Target, a DUF4878 domain-containing protein: MDRRTPQLALCAALSCAAISGCGGPSATTQVRDLVNSYITDFAAHKGDAACGRLTQVAQKKIQAGAGILRGKDCGATLTMVSNLPTGEQARQVAKLHAGKVVIDGNEAGVIIEPAGPGAKPTRVVKIDGKWLIDGSVGTSR

Starting minibinder, 73 residues: DENQEEAKEEFKEIFKLLEESGNYYYYFFFHFFGFDDFDEVLAALYDLVDNMDDGDDKEKAYELLEELEELFQ

Here is the predicted structure of the unmutated complex.
Amino acid sequence: MDRRTPQLALCAALSCAAISGCGGPSATTQVRDLVNSYITDFAAHKGDAACGRLTQVAQKKIQAGAGILRGKDCGATLTMVSNLPTGEQARQVAKLHAGKVVIDGNEAGVIIEPAGPGAKPTRVVKIDGKWLIDGSVGTSR
Amino acid sequence: DENQEEAKEEFKEIFKLLEESGNYYYYFFFHFFGFDDFDEVLAALYDLVDNMDDGDDKEKAYELLEELEELFQ
């Protein structure tokens, strides 16, 4: 193995493959990445991508809560709602991020930061091996 | 349609007025999927406006919320 070839990268790849079943990201990391990705997609006006990170229950609540503002589906609604904040508001939305994560089996709660008074944890659930955002704590079941 | 476009513009104006409320108004956007219907969305908006400093902006925000409520009738 000469330094001139990526033999170290090859060895690392083989090592990763050998331990991939043991070394996958933790549930906390997966939930944090999910929530941060949802916020990033929403802030970028990518409603279809953001909607894909929600459970079907959460998608239906997006449509129900939107009322006259609802688009044809959850993705269209999120795209439209994401465009309501402008200027400083839009910058503040883009700064939101996952804070404390609490895992309990196939459920998780995530505090979104910065948190305001009365902020409720965001409920996240694991369905068929995939973490999805299901809503805030205190929503209807 | 014309009512949907009006509602969009009124929401934008309300959010401009809520800018002084600090971090609380963008929790509305993230919690949008926590509401069962638009009446609950309106109630959450009223709570945000209730927390604004007294003054002309707060009074305008209430007027816009009342108009939104009429549009969703």
């Amino acid at each position: 193995m000469d330094r001139r070839t990526p033999q170290l990268a090859l060895c690392a790849a083989l090592s990763c493959a050998a331990i991939s079943g043991c070394g996958g990201p933790s549930a906390t990391t997966q939930v944090r990445d999910l929530v941060n990705s949802y916020i990033t997609d929403f802030a970028a006006h990518k409603g279809d991508a953001a909607c894909g990170r929600l459970t079907q229950v959460a998608q239906k609540k997006i449509q129900a809560g939107a009322g006259i503002l609802r688009g044809k589906d959850c993705g269209a609604t999120l795209t439209m709602v994401s465009n309501l904040p402008t200027g400083e508001q839009a910058r503040q939305v883009a700064k939101l991020h996952a804070g404390k994560v609490v895992i309990d089996g196939n459920e998780a709660g995530v505090i979104i930061e910065p948190a305001g008074p009365g902020a409720k944890p965001t409920r996240v659930v694991k369905i068929d091996g995939k973490w999805l955002i299901d809503g805030s704590v205190g929503t209807s079941r | 349609d014309e009512n949907q476009e009006e509602a969009k513009e009124e929401f934008k104006e309300i959010f401009k007025l809520l800018e002084e409320s600090g971090n609380y108004y963008y929790y509305f956007f993230f919690h949008f999927f926590g509401f069962d219907d638009f009446d609950e969305v309106l109630a959450a908006l009223y709570d945000l406006v209730d927390n604004m400093d007294d003054g002309d902006d707060k009074e305008k925000a209430y007027e816009l919320l009342e108009e939104l409520e009429e549009l969703f009738q």

The site was largely hydrophobic. The binder's first helix lay against target I68, L69, M80 and L84, and its second helix brought phenylalanines to target Y38, I39, F42 and V93. The tyrosine-rich loop between these helices met a polar edge at target Q89 and Q92.

All structures and outcomes here were computed predictions, and real binding may differ. Each design changed the best binder so far, called the reference, and replaced it only if judged better.

## Design 1: Y27->N and H31->W

In the binder, loop residue Y27 lay on target I112 and A119, and H31 in helix 2 touched target S136. Predicted binding with both changes was judged equivalent to the reference, which stayed. The binder shifted, N27 found no lasting partner and W31 only grazed target L69, suggesting that neither original side chain was essential.

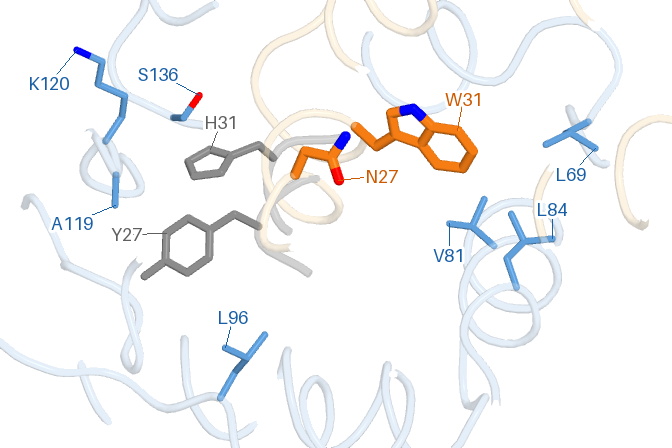
Y27->N and H31->W near target L69, A119 and S136, with old side chains gray, new ones orange and target residues blue. The close-ups each come from a single predicted structure, whose polar contacts are dashed; the discussion ignores those that don't recur across predictions.

## Design 2: F11->M and F30->E

F11 in helix 1 contacted target L69 and L84, and F30 in helix 2 contacted target Y38, I39 and I112. Together, the changes seemed inconsequential for predicted binding and were dropped. M11, still hydrophobic, kept both partners, while E30 met target A119 in a shifted pose. The contacts did not explain why losing the F30 ring was tolerated.

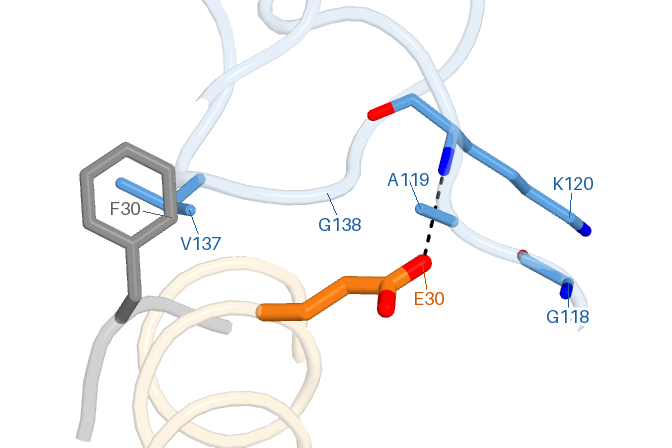
F30->E near target A119 and K120, with the old binder overlaid on the new pose.

## Design 3: D36->W

Loop residue D36 formed a salt bridge with target K61. Bearing tryptophan there, the binder was predicted to bind with about the same strength, so D36 stayed. W36 covered target L54, K61, I62 and G135, but the binder moved and helix 3 lost contacts with target G65 and G67. Gains and losses may have cancelled.

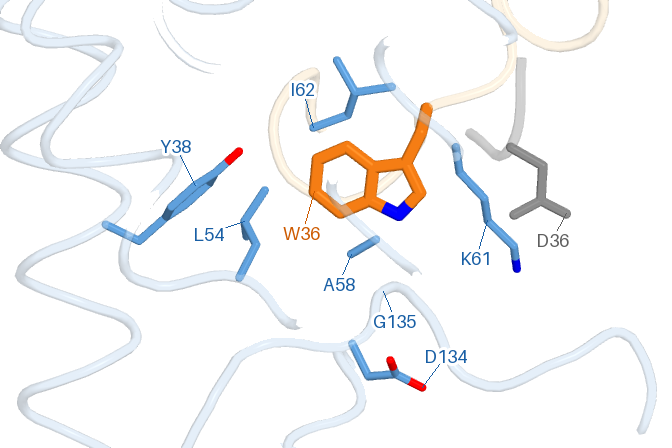
D36->W among target L54, K61, I62 and G135, with the old binder overlaid on the new pose.

## Design 4: K12->L and F35->I

K12 in helix 1 rested on target L84, and loop residue F35 brushed target K61 and G65. Relative to the reference, the pair weakened the modelled association. The binder could not be placed reliably, leaving no structural basis for blaming either change.

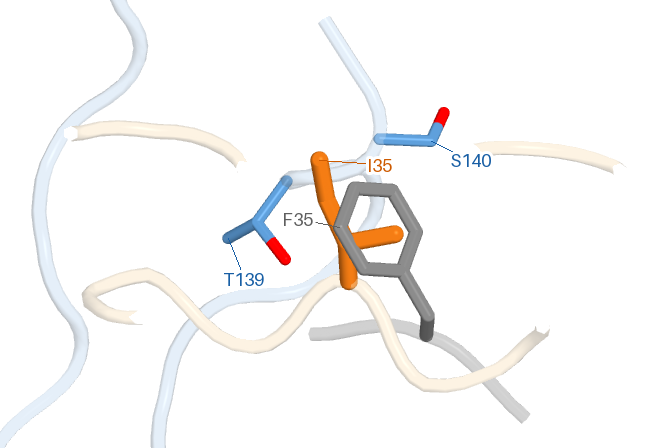
F35->I near target T139 and S140.

## Design 5: E19->Q and F32->Y

E19 in helix 1 touched target E88, while F32 in helix 2 had no consistent partner. The changes seemed to leave predicted affinity intact and were not kept. In a shifted pose, Q19 reached target E88 and Q89, and Y32 met target Y38 and T122, without evident benefit.

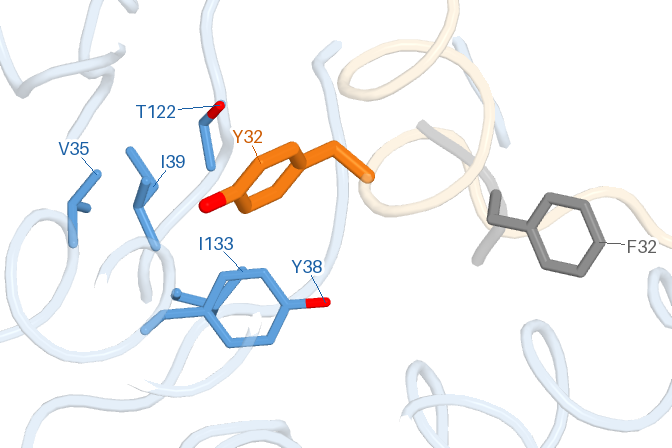
F32->Y near target Y38 and T122, with the old binder overlaid on the new pose.

## Design 6: F11->L and H31->N

Binder F11 sat on target L69 and L84, and binder H31 on target S136. With both replaced, the binder appeared in the model to bind just as tightly, and the reference stood. L11 kept both partners, as methionine had, so a sizeable hydrophobic side chain probably sufficed. N31 made no stable contact.

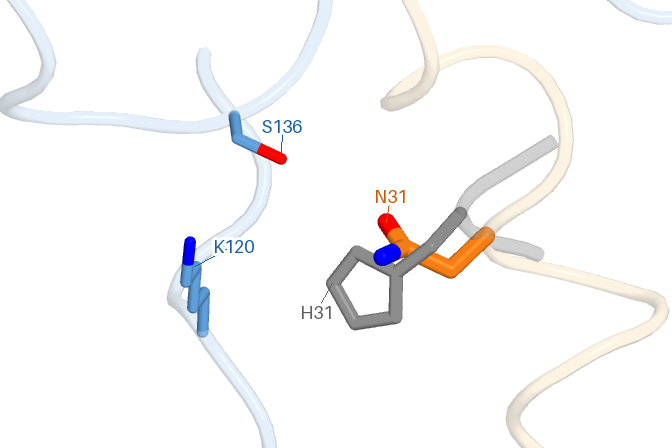
H31->N near target K120 and S136.

## Design 7: Y24->N and F32->I

Loop residue Y24 leaned on target G116 and P117, and F32 had no regular partner. Predicted binding was judged better, and this design became the reference.

The binder repositioned, and target Q89 now hydrogen-bonded to binder N24 and the backbone of Y25 and Y26, instead of the backbone of F15. A glutamine amide both donates and accepts hydrogen bonds, so this network plausibly helped. I32 made no steady contact, though an indirect contribution could not be excluded.

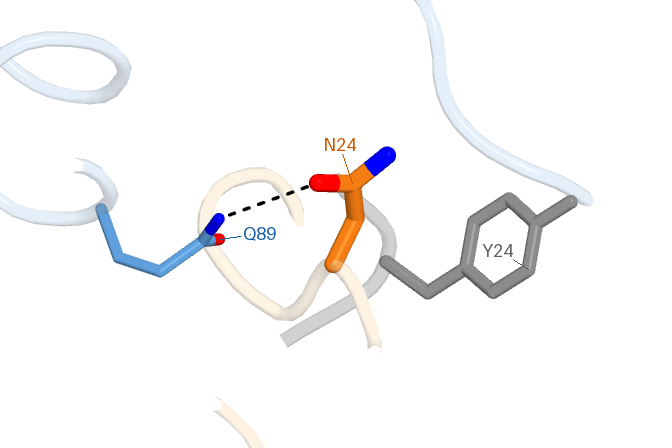
Y24->N beside target Q89, with the old binder overlaid on the new pose.

## Design 8: Y26->N

Loop residue Y26 lay across target Q92, V93 and L96, its backbone bonded to target Q89. Placed in the reference, asparagine seemed unfavorable to predicted binding. N26 scarcely reached target Q92, the pose moved, and binder N24 lost its bond to target Q89. The ring probably both buried surface and positioned the loop.

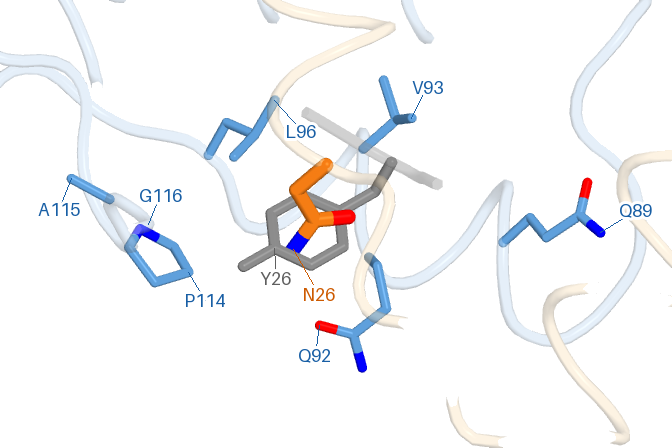
Y26->N near target Q89, Q92, V93 and L96.

## Design 9: F30->T and D36->Q

Binder F30 now nestled among target Y38, I39, F42, V93, L96 and I112, while D36 skimmed target K61 and A64. Bearing both changes, the binder was predicted to bind less strongly. The pose shifted and Q36 gained a hydrogen bond to the target S136 backbone, but T30 held nothing. Vacating the hydrophobic patch may have mattered in this reference, although design 2 had tolerated losing F30 and neither change was tested alone.

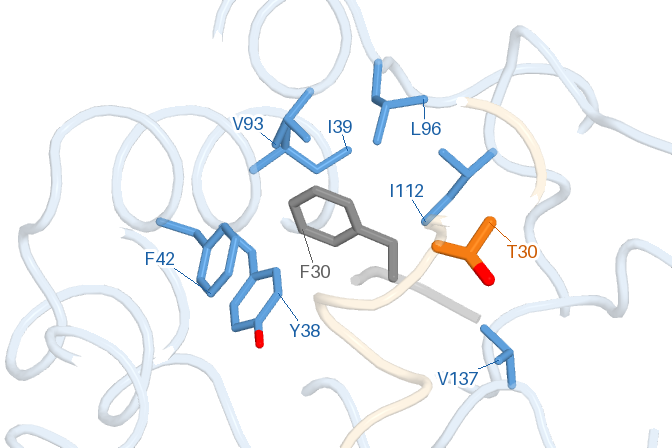
F30->T facing target Y38, I39, F42, V93 and L96.

## Design 10: I32->V and F72->N

I32 had no steady partner, and F72 in helix 4 lay against target G67 and I68. The changes strengthened the computed association relative to the reference, and both were carried forward. N72 hydrogen-bonded to the target I68 backbone, and an amide may have suited that loop better than a ring. V32 remained unengaged, its share unknown. Elsewhere, binder A7 met target I68, and the binder N23 backbone replaced N24 in bonding to target Q89.

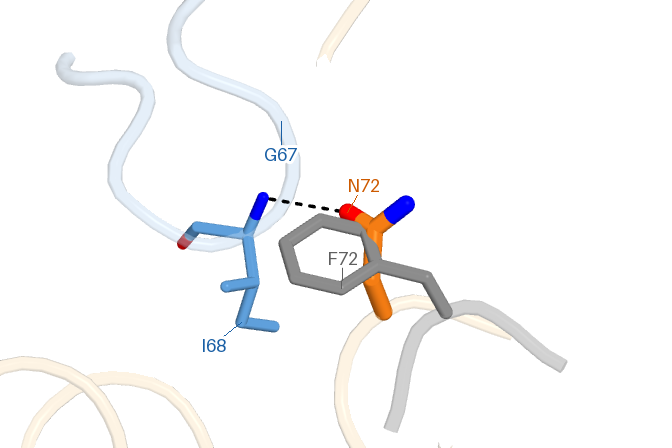
F72->N beside target G67 and I68.

## Design 11: Y25->I and V32->T

Loop residue Y25 lay against target P85 and Q89, bonded to the target T86 backbone, and used its own backbone to bond to target Q89. V32 had no lasting contact. The pair seemed to diminish predicted affinity. Neither new residue engaged the target, and binder N23 and Y26 lost their backbone bonds to target Q89, suggesting that the tyrosine had braced the loop.

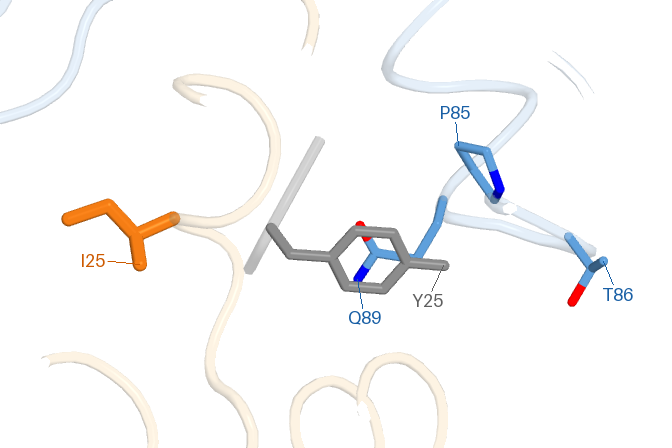
Y25->I near target P85, T86 and Q89.

## Design 12: N3->V and Y25->Q

N3 in helix 1 grazed target I68, while Y25 held target P85, T86 and Q89. With these changes, the modelled binder appeared to bind less tightly. V3 settled on target I68, but Q25 found no partner and the same two backbone bonds disappeared. Both a hydrophobic and a polar replacement now pointed to a need for Y25, though each came with another change.

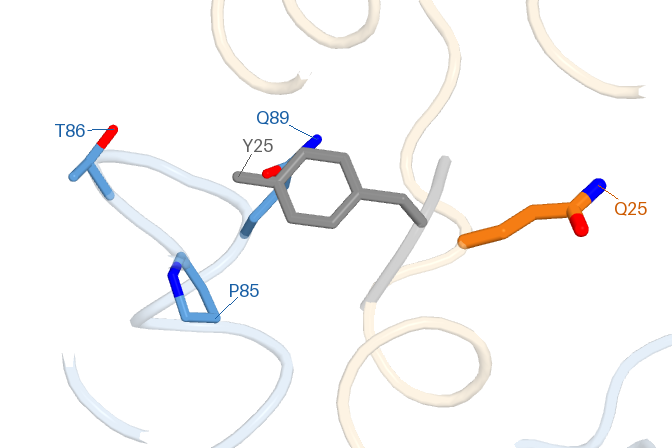
Y25->Q near target P85, T86 and Q89.

## Design 13: N23->G and F33->I

The backbone of loop residue N23 bonded to target Q89, and F33 in helix 2 contacted target Y38 and V81. Against the reference, predicted binding was judged far worse. Both positions disengaged as the binder moved. Glycine may have loosened the loop, and isoleucine may have lacked the ring's reach, but the effects could not be separated.

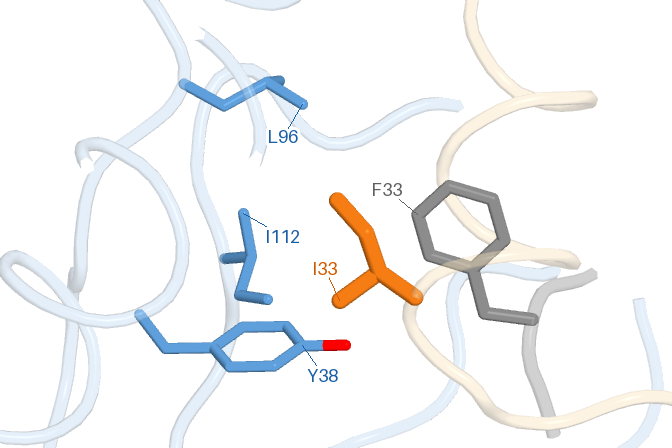
F33->I near target Y38, L96 and I112, with the old binder overlaid on the new pose.

## Design 14: K8->V

K8 in helix 1 lay on target L69 and M80. This single change seemed favorable to predicted binding and gave the new reference. V8 contacted target M80 and L84, where a compact nonpolar side chain presumably fitted better than a flexible, charged one. Binder Q4 also reached target M80, and binder N24 regained its bond to target Q89.

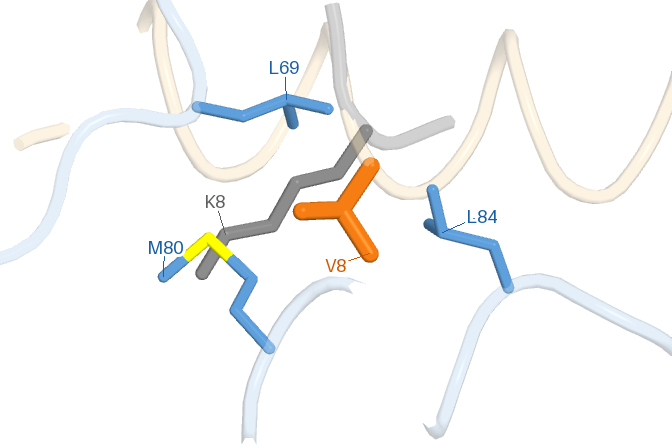
K8->V among target L69, M80 and L84.

## Design 15: Y26->N and F29->I

Binder Y26 touched target Q89, Q92 and L96, and F29 in helix 2 sat among target F42, V81, P85 and V93. Carrying both changes, the binder was expected to bind far less strongly. In the rearranged complex, N26 lost contact and I29 touched only target L96. Two aromatic anchors had probably gone, although the cost of F29->I alone was unknown.

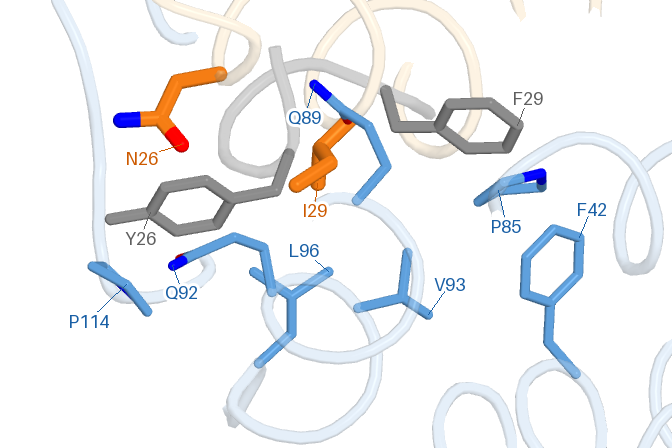
Y26->N and F29->I near target F42, P85, Q89, V93 and L96.

## Design 16: E19->D and F28->V

Binder E19 hydrogen-bonded to the backbone of target E88 and Q89, while loop residue F28 had no stable partner. Compared with the reference, the pair weakened the predicted association. V28 stayed unengaged, and D19 merely brushed target Q89. One methylene shorter, aspartate apparently could not reach the target backbone.

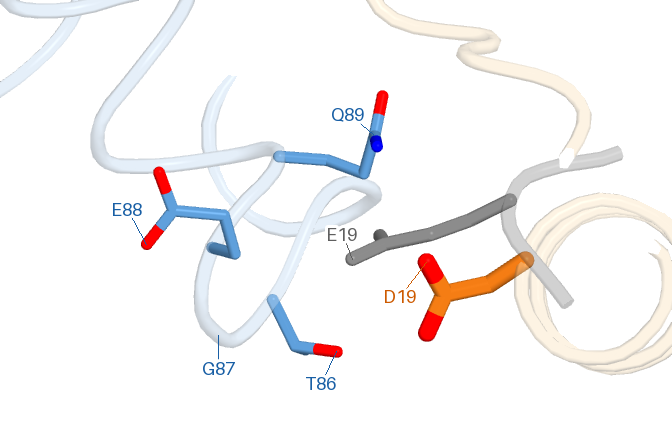
E19->D near target T86, G87, E88 and Q89.

## Design 17: F28->V

Binder F28, without a steady target contact, was now changed alone. Valine seemed to leave computed affinity intact and was not adopted. V28 also lacked a partner, and the pose shifted, costing binder E19 its contacts with target E88. The neutral result implicated E19->D in the previous loss, although not every E19 contact appeared essential.

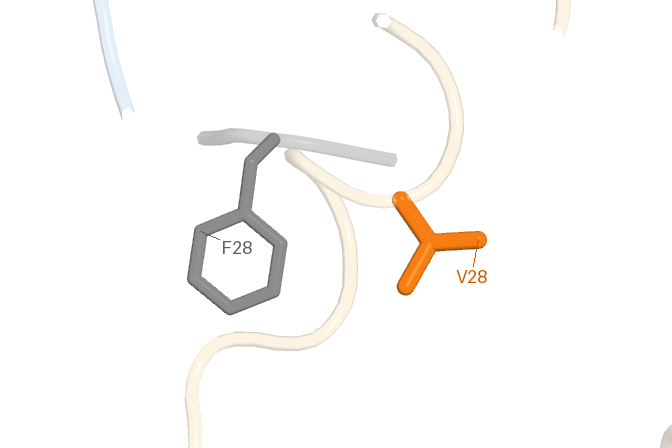
F28->V with the old binder overlaid on the new pose and no target residue near enough to draw.

## Design 18: Q4->V and H31->M

Q4 in helix 1 bonded to the backbone of target I68 and R70 and touched target M80, while H31 contacted target T139. With both changes, the binder appeared to bind far less tightly in the prediction. V4 and M31 made only glancing contacts. Since valine's side chain cannot hydrogen-bond, and earlier designs had tolerated replacing H31, losing Q4 was the likelier cause.

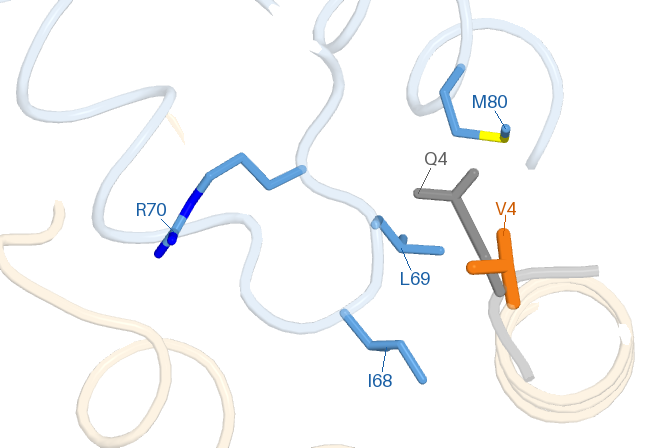
Q4->V near target I68, L69, R70 and M80.

## Design 19: Y26->N

Binder Y26, lying on target Q89, Q92 and L96, was again changed alone, now in the reference containing V8. Predicted binding was judged far worse. N26 retained only target Q92, and binder N23, N24 and Y25 each lost a hydrogen bond to the target. As in design 8, the ring seemed to support its neighbors.

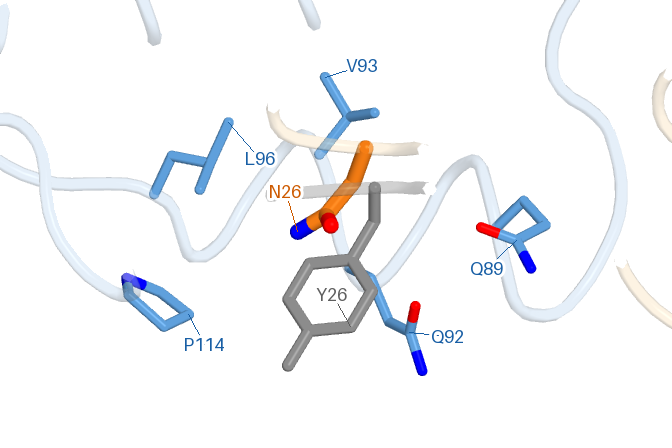
Y26->N beside target Q89, Q92, V93 and L96.

## The best design

Design 14 was the best overall, with predicted binding far better than the start. It carried K8->V, Y24->N, F32->V (by way of isoleucine) and F72->N.

Its sequence: DENQEEAVEEFKEIFKLLEESGNNYYYFFFHVFGFDDFDEVLAALYDLVDNMDDGDDKEKAYELLEELEELNQ

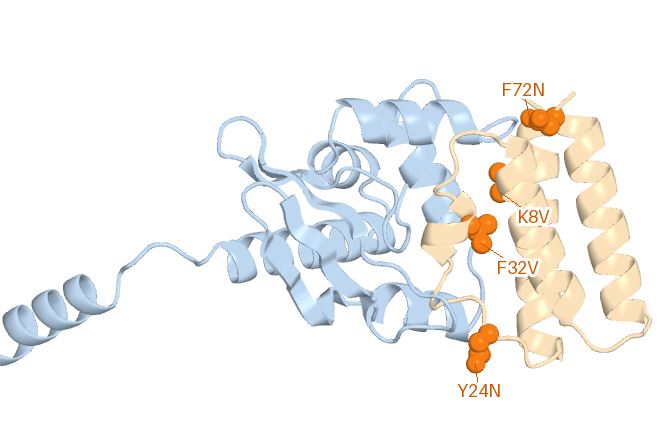
The final complex, with the target pale blue, the binder pale orange and side chains that differ from the start as orange spheres.

## What this target wanted

The predictions favored hydrophobic packing flanked by two sets of hydrogen bonds. At target T86 to Q89, the preferred binder offered a long glutamate at 19, asparagine at 24, and the loop backbone at 23, 25 and 26, apparently held in place by Y25 and Y26. The evidence for Y26 was the most direct. At the target loop around I68, it offered the amides of Q4 and N72 to the backbone.

For packing, the predictions favored valine at binder position 8 against target M80 and L84, and accepted phenylalanine, leucine or methionine at 11. Binder F29, F30 and F33 covered the patch around target F42, V81 and V93, although their support came only from paired changes. Binder positions 27, 28, 31 and 32 were more permissive.

The predictions argued against removing the rings at binder positions 25 and 26 and, less certainly, against shrinking the anchoring phenylalanines, shortening E19, putting glycine at 23 or losing the amide at 4. Added bulk, such as tryptophan at 36, brought no predicted gain by itself.